Fitting a nanobody to a bacterial RNA-binding protein

A loop methionine stands out in this site, offering a binder both a flexible nonpolar side chain to pack against and a backbone available for hydrogen bonding. It belongs to the target, a bacterial RNA-binding protein, of which the sequence here may be a single domain. The binder is a nanobody (VHH). None of these binders has been made or assayed, and all structures and binding effects are computed.

Target sequence: MNTIIINQEPVELFKILKFEGIVGSGGEAKMVISEGLVKVNGEVETQKRKKVVSGDTIEFMDESYNVTLGE

Starting nanobody: QVQLQESGGGLVQPGGSLRLSCAASGFSISDYPMYWVRQAPGEGREWVSVISADGDDTYYADSVKGRFTIARDNVKNTLYLLMDSLKSDDTAVYYCAAARALDGGRGIETHWGQGTQVTVSS

The predicted pose of the binder on its target:
Amino acid sequence: MNTIIINQEPVELFKILKFEGIVGSGGEAKMVISEGLVKVNGEVETQKRKKVVSGDTIEFMDESYNVTLGE
Amino acid sequence: QVQLQESGGGLVQPGGSLRLSCAASGFSISDYPMYWVRQAPGEGREWVSVISADGDDTYYADSVKGRFTIARDNVKNTLYLLMDSLKSDDTAVYYCAAARALDGGRGIETHWGQGTQVTVSS
Repeated sequence: MNTIIINQEPVELFKILKFEGIVGSGGEAKMVISEGLVKVNGEVETQKRKKVVSGDTIEFMDESYNVTLGE
Repeated sequence: QVQLQESGGGLVQPGGSLRLSCAASGFSISDYPMYWVRQAPGEGREWVSVISADGDDTYYADSVKGRFTIARDNVKNTLYLLMDSLKSDDTAVYYCAAARALDGGRGIETHWGQGTQVTVSS
């Protein structure tokens, strides 16, 4: 289980994937989300701009990421 | 039997080139976005590149952009990664993967290869 620390909430799903280096670009983030390859809280999420908050879990390519608000 | 089989890895000096192949059997890659992912010793998996099912869109991690090229040949049912200007940081096991969402959000179908070792060392 990996931890993603955000400095404000909510944060859009595609931005998290890009800024955390889970994907290589914003275009890729939008593509993998729209293709249904990303789960939020155990369910497939296709909304690229899904609002993500502390306590959410993101899954991509068999990796899990816990989202935590820092400070 | 669904299988992805990577090949083409090996030992190469910095600045060298390699071409990785990933041959699919038991399914057609034409329906799948295809991925290259790598894992260095003691590290997590790093996404490297993806190509869309139709081949129109390609994406690369910043660490490999300009040096690596992803390609697919749907007739041969094979995915490629052309690696140029290799650096020691590129040393890893490289895996190919196919993934697509199942209809109606019923899950994600993922197929992984066994990996091929690439070592860049002087």

Residues are numbered sequentially along each chain, not by an antibody convention. The methionine is target M61, and in the starting model binder Y35 and W112 lie against it while binder R45 hydrogen-bonds to its backbone. R45 also forms a salt bridge with target E63, and W112 a hydrogen bond with target D62. Binder W47, V50 and Y59 meet a target helix bearing E28 and M31, and binder A99, A101 and I108 cover a target loop containing G36, L37 and K39. Each candidate is built from and compared with the template, the best design up to that point.

1. The substitution D57L, in CDR2, is predicted to leave the stability of the complex about unchanged. Neither aspartate nor leucine keeps a lasting contact with the target, so the added nonpolar surface apparently finds nothing to rest on. The starting nanobody remains the template.

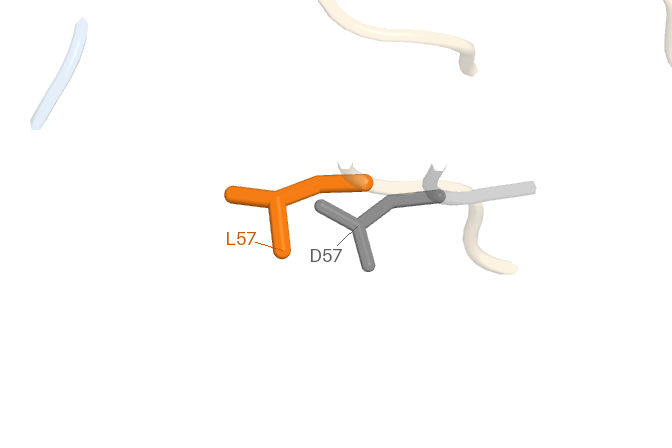
D57L is shown with the old side chain in gray and the new one in orange; target residues, blue in these close-ups, are too distant here to be drawn. These views use one predicted model apiece and draw its polar contacts as dashes; a bond that most other predictions lack is treated as absent in the text.

2. P33V, in CDR1, may render the binder more potent than the template, according to the prediction. Proline only grazes target E35, whereas valine packs against target M31, E35 and L37. Its branched nonpolar side chain seems to fill the space between the helix and the adjoining loop. Elsewhere, binder Y35 gains packing with target F60, and binder R45 with target E63. P33V is carried forward.

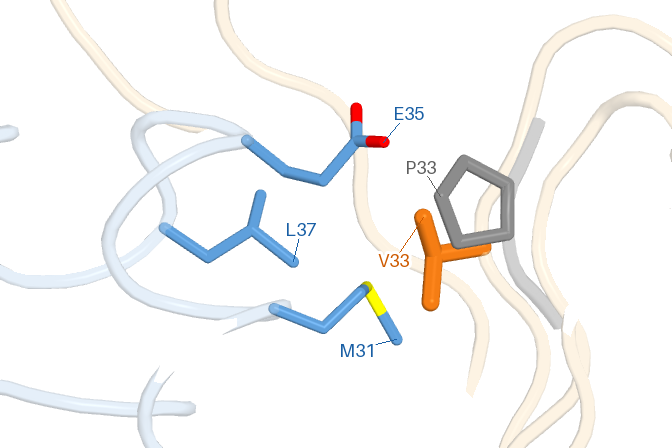
P33V is shown with target M31, E35 and L37.

3. If V50K is made in CDR2, binding is predicted to be poorer. Valine sits against E28 and M31 of the target helix. Lysine might seem a natural partner for the glutamate, but the candidate cannot be placed reliably on the target, so its contacts are unknown. One plausible reading is that a long, charged side chain fits badly where a compact one packs. The template keeps V50.

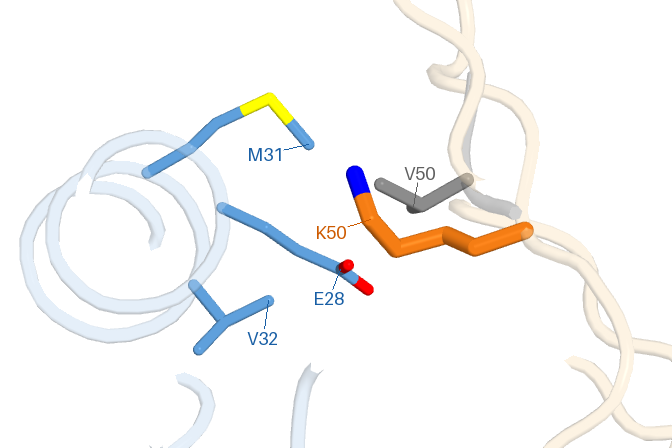
V50K is shown with target E28, M31 and V32.

4. A101T, in CDR3, leaves the modelled complex about as stable as before. Threonine preserves alanine's packing against target G36 and adds hydrogen bonds to the backbone of target E35 and G36. However, binder R45 loses its salt bridge and packing with target E63, and binder I108 parts from G36. The gains and losses may cancel, and new hydrogen bonds often yield little because they replace bonds to water. The substitution is not adopted.

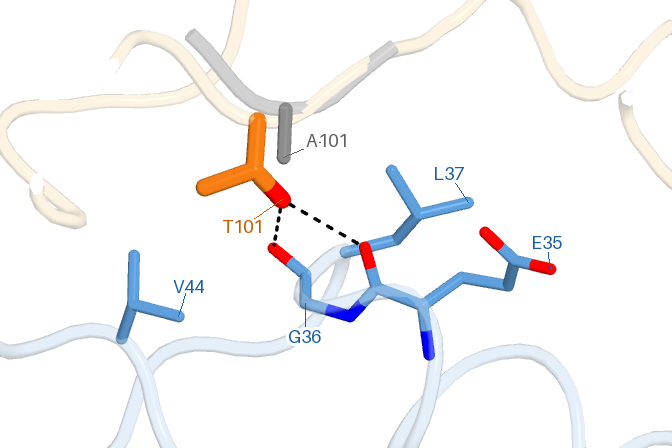
A101T is shown with target E35, G36, L37 and V44.

5. D57E in CDR2 and T110I in CDR3 together are expected to make the binder more potent. Glutamate, a methylene longer than aspartate, reaches target M31 from a position that had no persistent contact. At position 110, threonine touches target M61 and D62, while isoleucine touches only M61, a good chemical match for its hydrocarbon side chain. Binder W47 loses contact with target I22. Either substitution could account for the gain, and both enter the template.

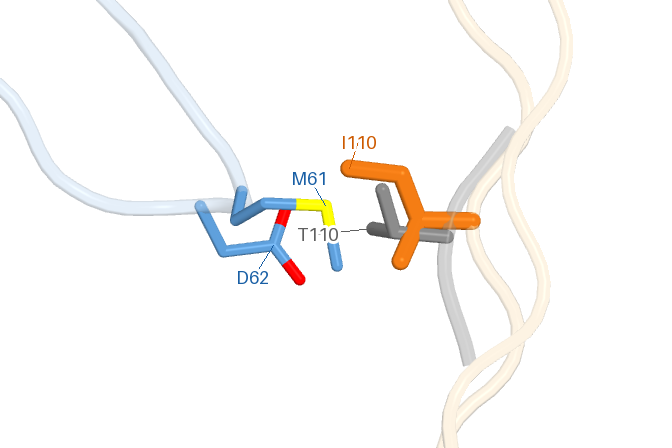
T110I is shown with target M61 and D62.

6. If A101L is made, predicted binding is better. Leucine retains the contact with target G36 and extends to target V44, which alanine does not reach. Since threonine brought no net gain here, the position seems to benefit from enough nonpolar length to meet that valine. L101 joins the template.

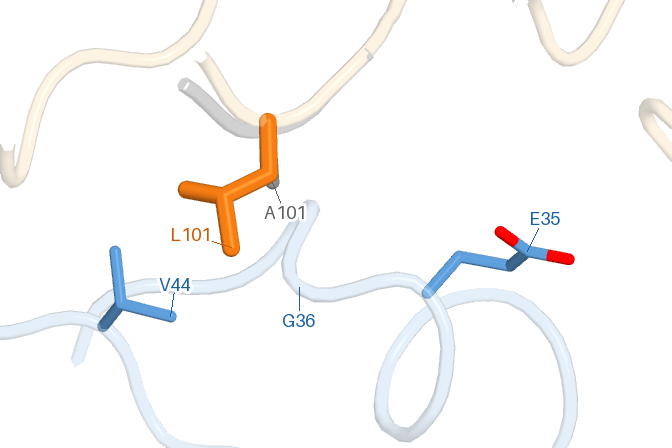
A101L is shown with target E35, G36 and V44.

7. I108E, in CDR3, greatly destabilizes the computed complex. Isoleucine lies across target L37, K39 and V44, and with glutamate no trustworthy bound arrangement emerges. Although K39 offers an opposite charge, the stem of a lysine is hydrocarbon and the other partners are nonpolar. Burying a carboxylate among them probably costs more than an ion pair could repay. I108 stays.

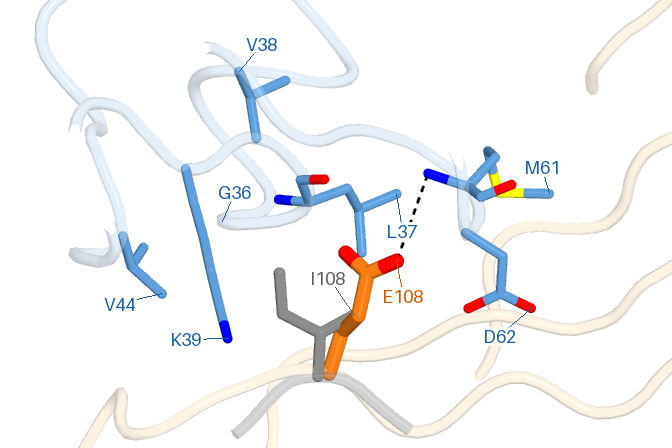
I108E is shown with nearby target residues, including L37, K39 and V44.

8. Y35V in CDR1 and Y59S in CDR2 together give a binder predicted to be about as potent as the template. Binder Y35 hydrogen-bonds to target E28 and packs against E28, V32, F60 and M61, none of which valine holds. Serine at position 59 stays against target G27 and E28, gives up M31, and bonds to the backbone of E28 instead of G27. Binder V33 also loses target M31, and binder I108 loses target V44. In exchange, binder W47 meets target V32, and the backbones of binder S49 and Y60 hydrogen-bond to target E28 and S25, respectively. Smaller side chains may let the binder settle differently, offsetting the lost packing. Neither substitution is kept.

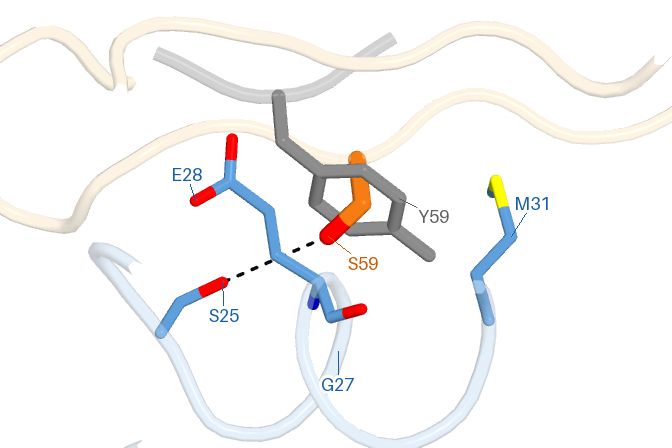
Y59S is shown with target S25, G27, E28 and M31.

9. If A53K is made in CDR2, binding is expected to be comparable. Alanine has no stable contact, while lysine lies against target E35 and forms a salt bridge with it. Such a pair may gain little because both charges are otherwise well hydrated and the lysine must give up mobility. The template is unchanged.

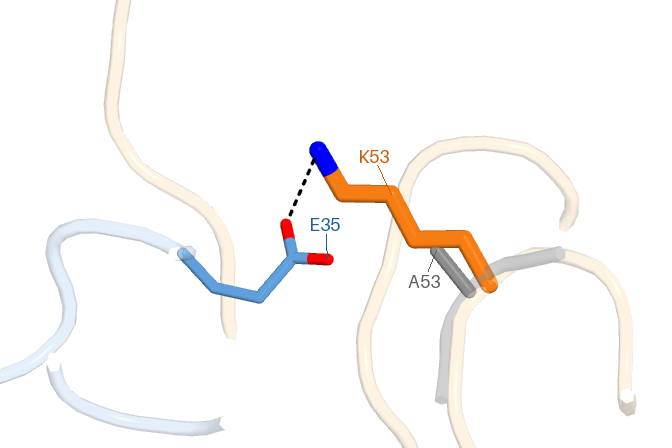
A53K is shown with target E35.

10. R100M, in CDR3, leaves the predicted stability of the complex essentially the same. Arginine and methionine each merely brush target L37, which suggests that the position is too peripheral for its charge to matter much. R100 is retained.

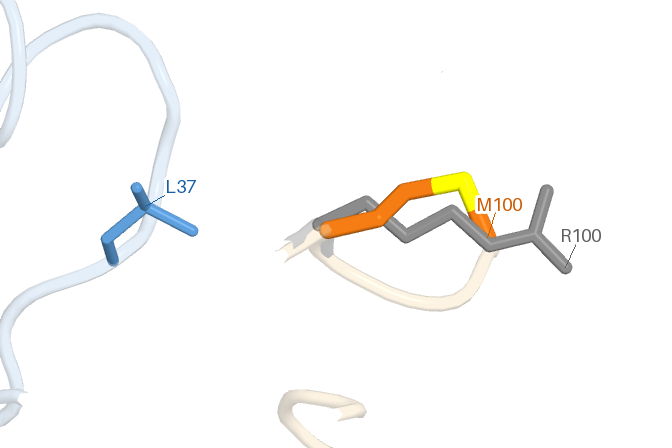
R100M is shown with target L37.

11. Y59A renders the binder less potent in the prediction. Alanine still touches target G27 and E28, but lacks tyrosine's packing against M31 and its hydrogen bond to the G27 backbone. Binder V33 also loses M31, binder Y35 and R45 lose their hydrogen bonds to target E28 and M61, and binder E57 comes near the like charge of target E35. New contacts from binder Y35 to target L37 and from the binder S49 backbone to E28 apparently do not compensate. Serine was tolerated here, but it made a hydrogen bond of its own and came with Y35V, and either difference could matter. Y59 stays.

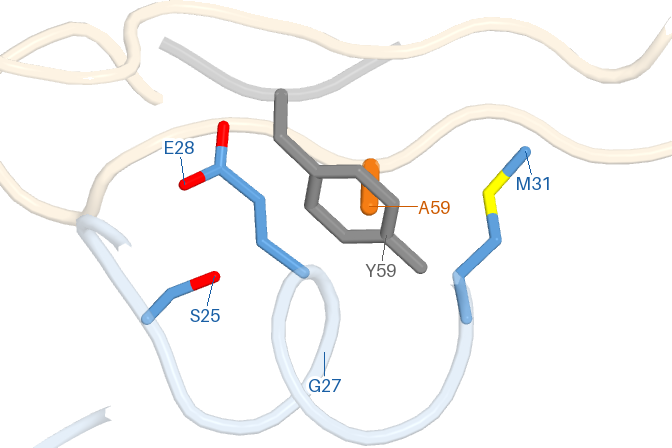
Y59A is shown with target S25, G27, E28 and M31.

12. If G107E is made in CDR3, binding is predicted to be better. Neither residue has a sustained contact with the target, so the contacts do not explain the result. Replacing a flexible glycine could steady the loop, though that is conjecture. E107 is carried forward.

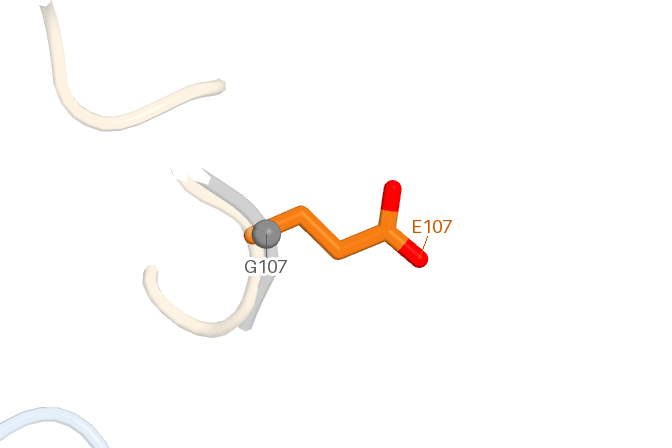
G107E is shown with no target residue near enough to be drawn.

13. E57W destabilizes the modelled complex. Glutamate rests against target M31, whereas tryptophan, despite its size, finds no lasting partner. Leucine found none either, so hydrophobicity alone does not seem to engage the target from this position, and the lost M31 contact may explain the decline. The template keeps E57.

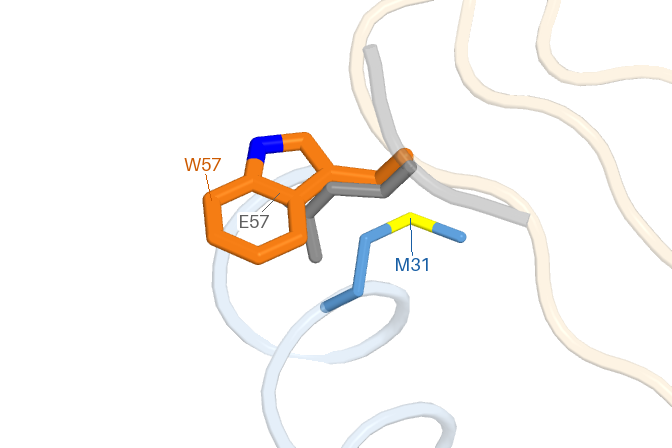
E57W is shown with target M31.

14. L101F is expected to render the binder less potent than the template. Both side chains touch target G36 and V44, so a change of partners is not the explanation. The flat, rigid ring may fit this surface less well than leucine, which reaches V44 with a smaller, more adaptable shape. L101 is retained.

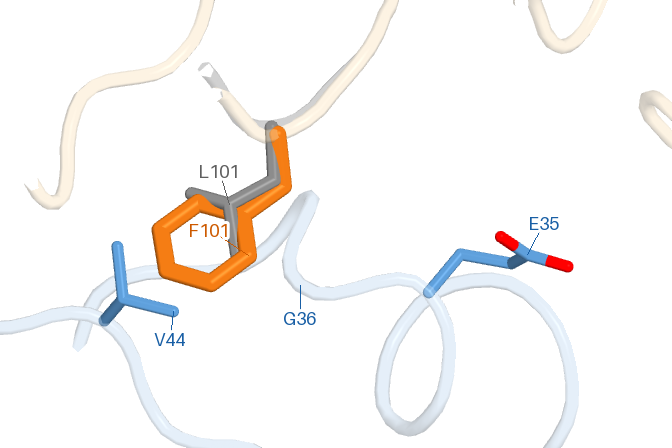
L101F is shown with target E35, G36 and V44.

15. If Y59W in CDR2 and R106Y in CDR3 are made together, computed binding is poorer. Tryptophan covers target G27, E28 and M31 as tyrosine does, and position 106 only skims target K39 and V44 with either residue. The visible loss is elsewhere, between binder Y35 and target V32. A bulkier ring might shift the helix contact, but the effect cannot be assigned to either substitution. Neither is adopted.

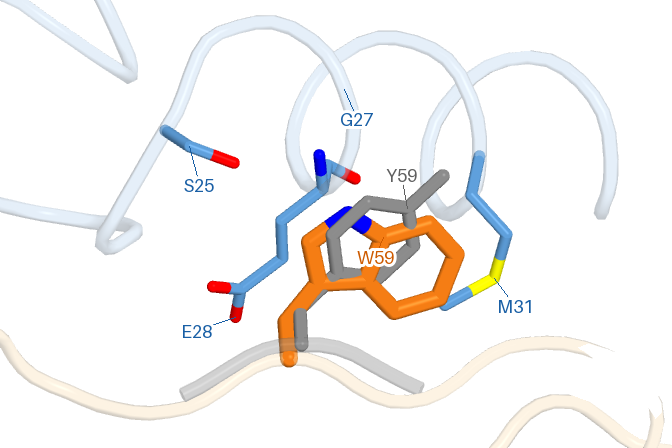
Y59W is shown with target S25, G27, E28 and M31.

16. I108F is predicted to destabilize the complex severely. Phenylalanine keeps contact with target L37 and K39 but loses V44, and binder R45 no longer packs against target E63. Since glutamate also fares very badly here, the position appears to need isoleucine's shape as well as its nonpolar character. The template keeps I108.

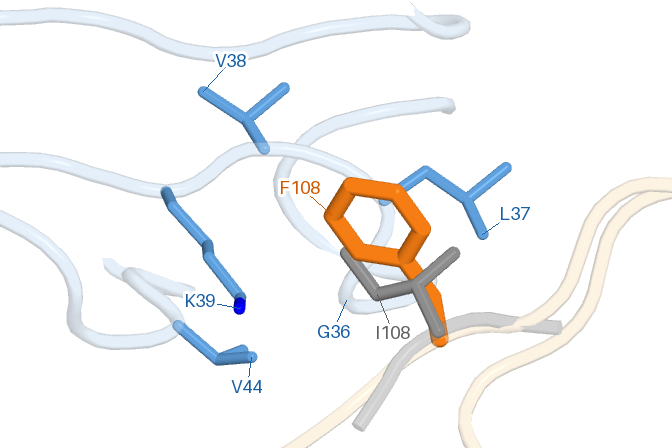
I108F is shown with target G36, L37, V38, K39 and V44.

The best design overall is candidate 12, which carries P33V, D57E, A101L, G107E and T110I. It is predicted to bind far better than the starting nanobody, although confidence in its modelled interface is only moderate.

Final nanobody: QVQLQESGGGLVQPGGSLRLSCAASGFSISDYVMYWVRQAPGEGREWVSVISADGDETYYADSVKGRFTIARDNVKNTLYLLMDSLKSDDTAVYYCAAARLLDGGREIEIHWGQGTQVTVSS

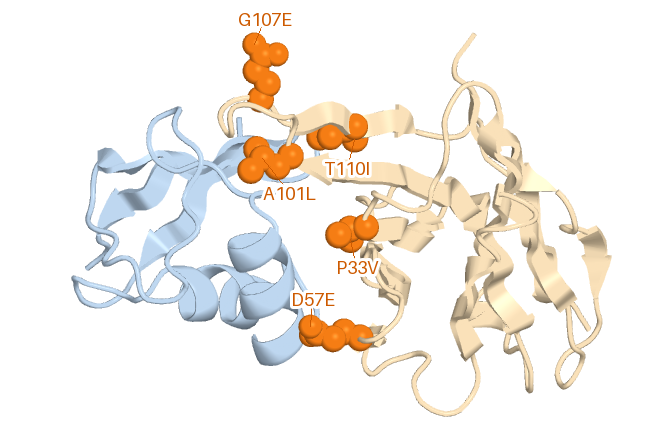
The whole final complex is shown with the target in pale blue, the binder in pale orange and the side chains that differ from the start as orange spheres.

The predictions favor a binder that covers this target's nonpolar patches with aliphatic side chains of the right size. On the surface formed by target G36, L37, K39 and V44, they favor leucine at binder position 101 and especially isoleucine at 108, the most sensitive position examined. Around target M31 they favor compact valines at binder positions 33 and 50 and tyrosine at 59, although serine at 59 paired with valine at 35 does about as well. Target M61 is surrounded by binder Y35, A99, I110 and W112, while binder R45 and W112 supply polar partners for the neighboring E63 and D62. Glutamates at binder positions 57 and 107 also belong to the favored design, the first touching M31 and the second helping for no visible reason.

The predictions argue against lysine at binder position 50, glutamate at 108, alanine at 59, and bulky aromatic rings at 57, 101 or 108. Extra hydrogen bonds from position 101 and a salt bridge from 53 bring no net predicted gain, so closely fitted nonpolar packing appears to be the better guide at this site.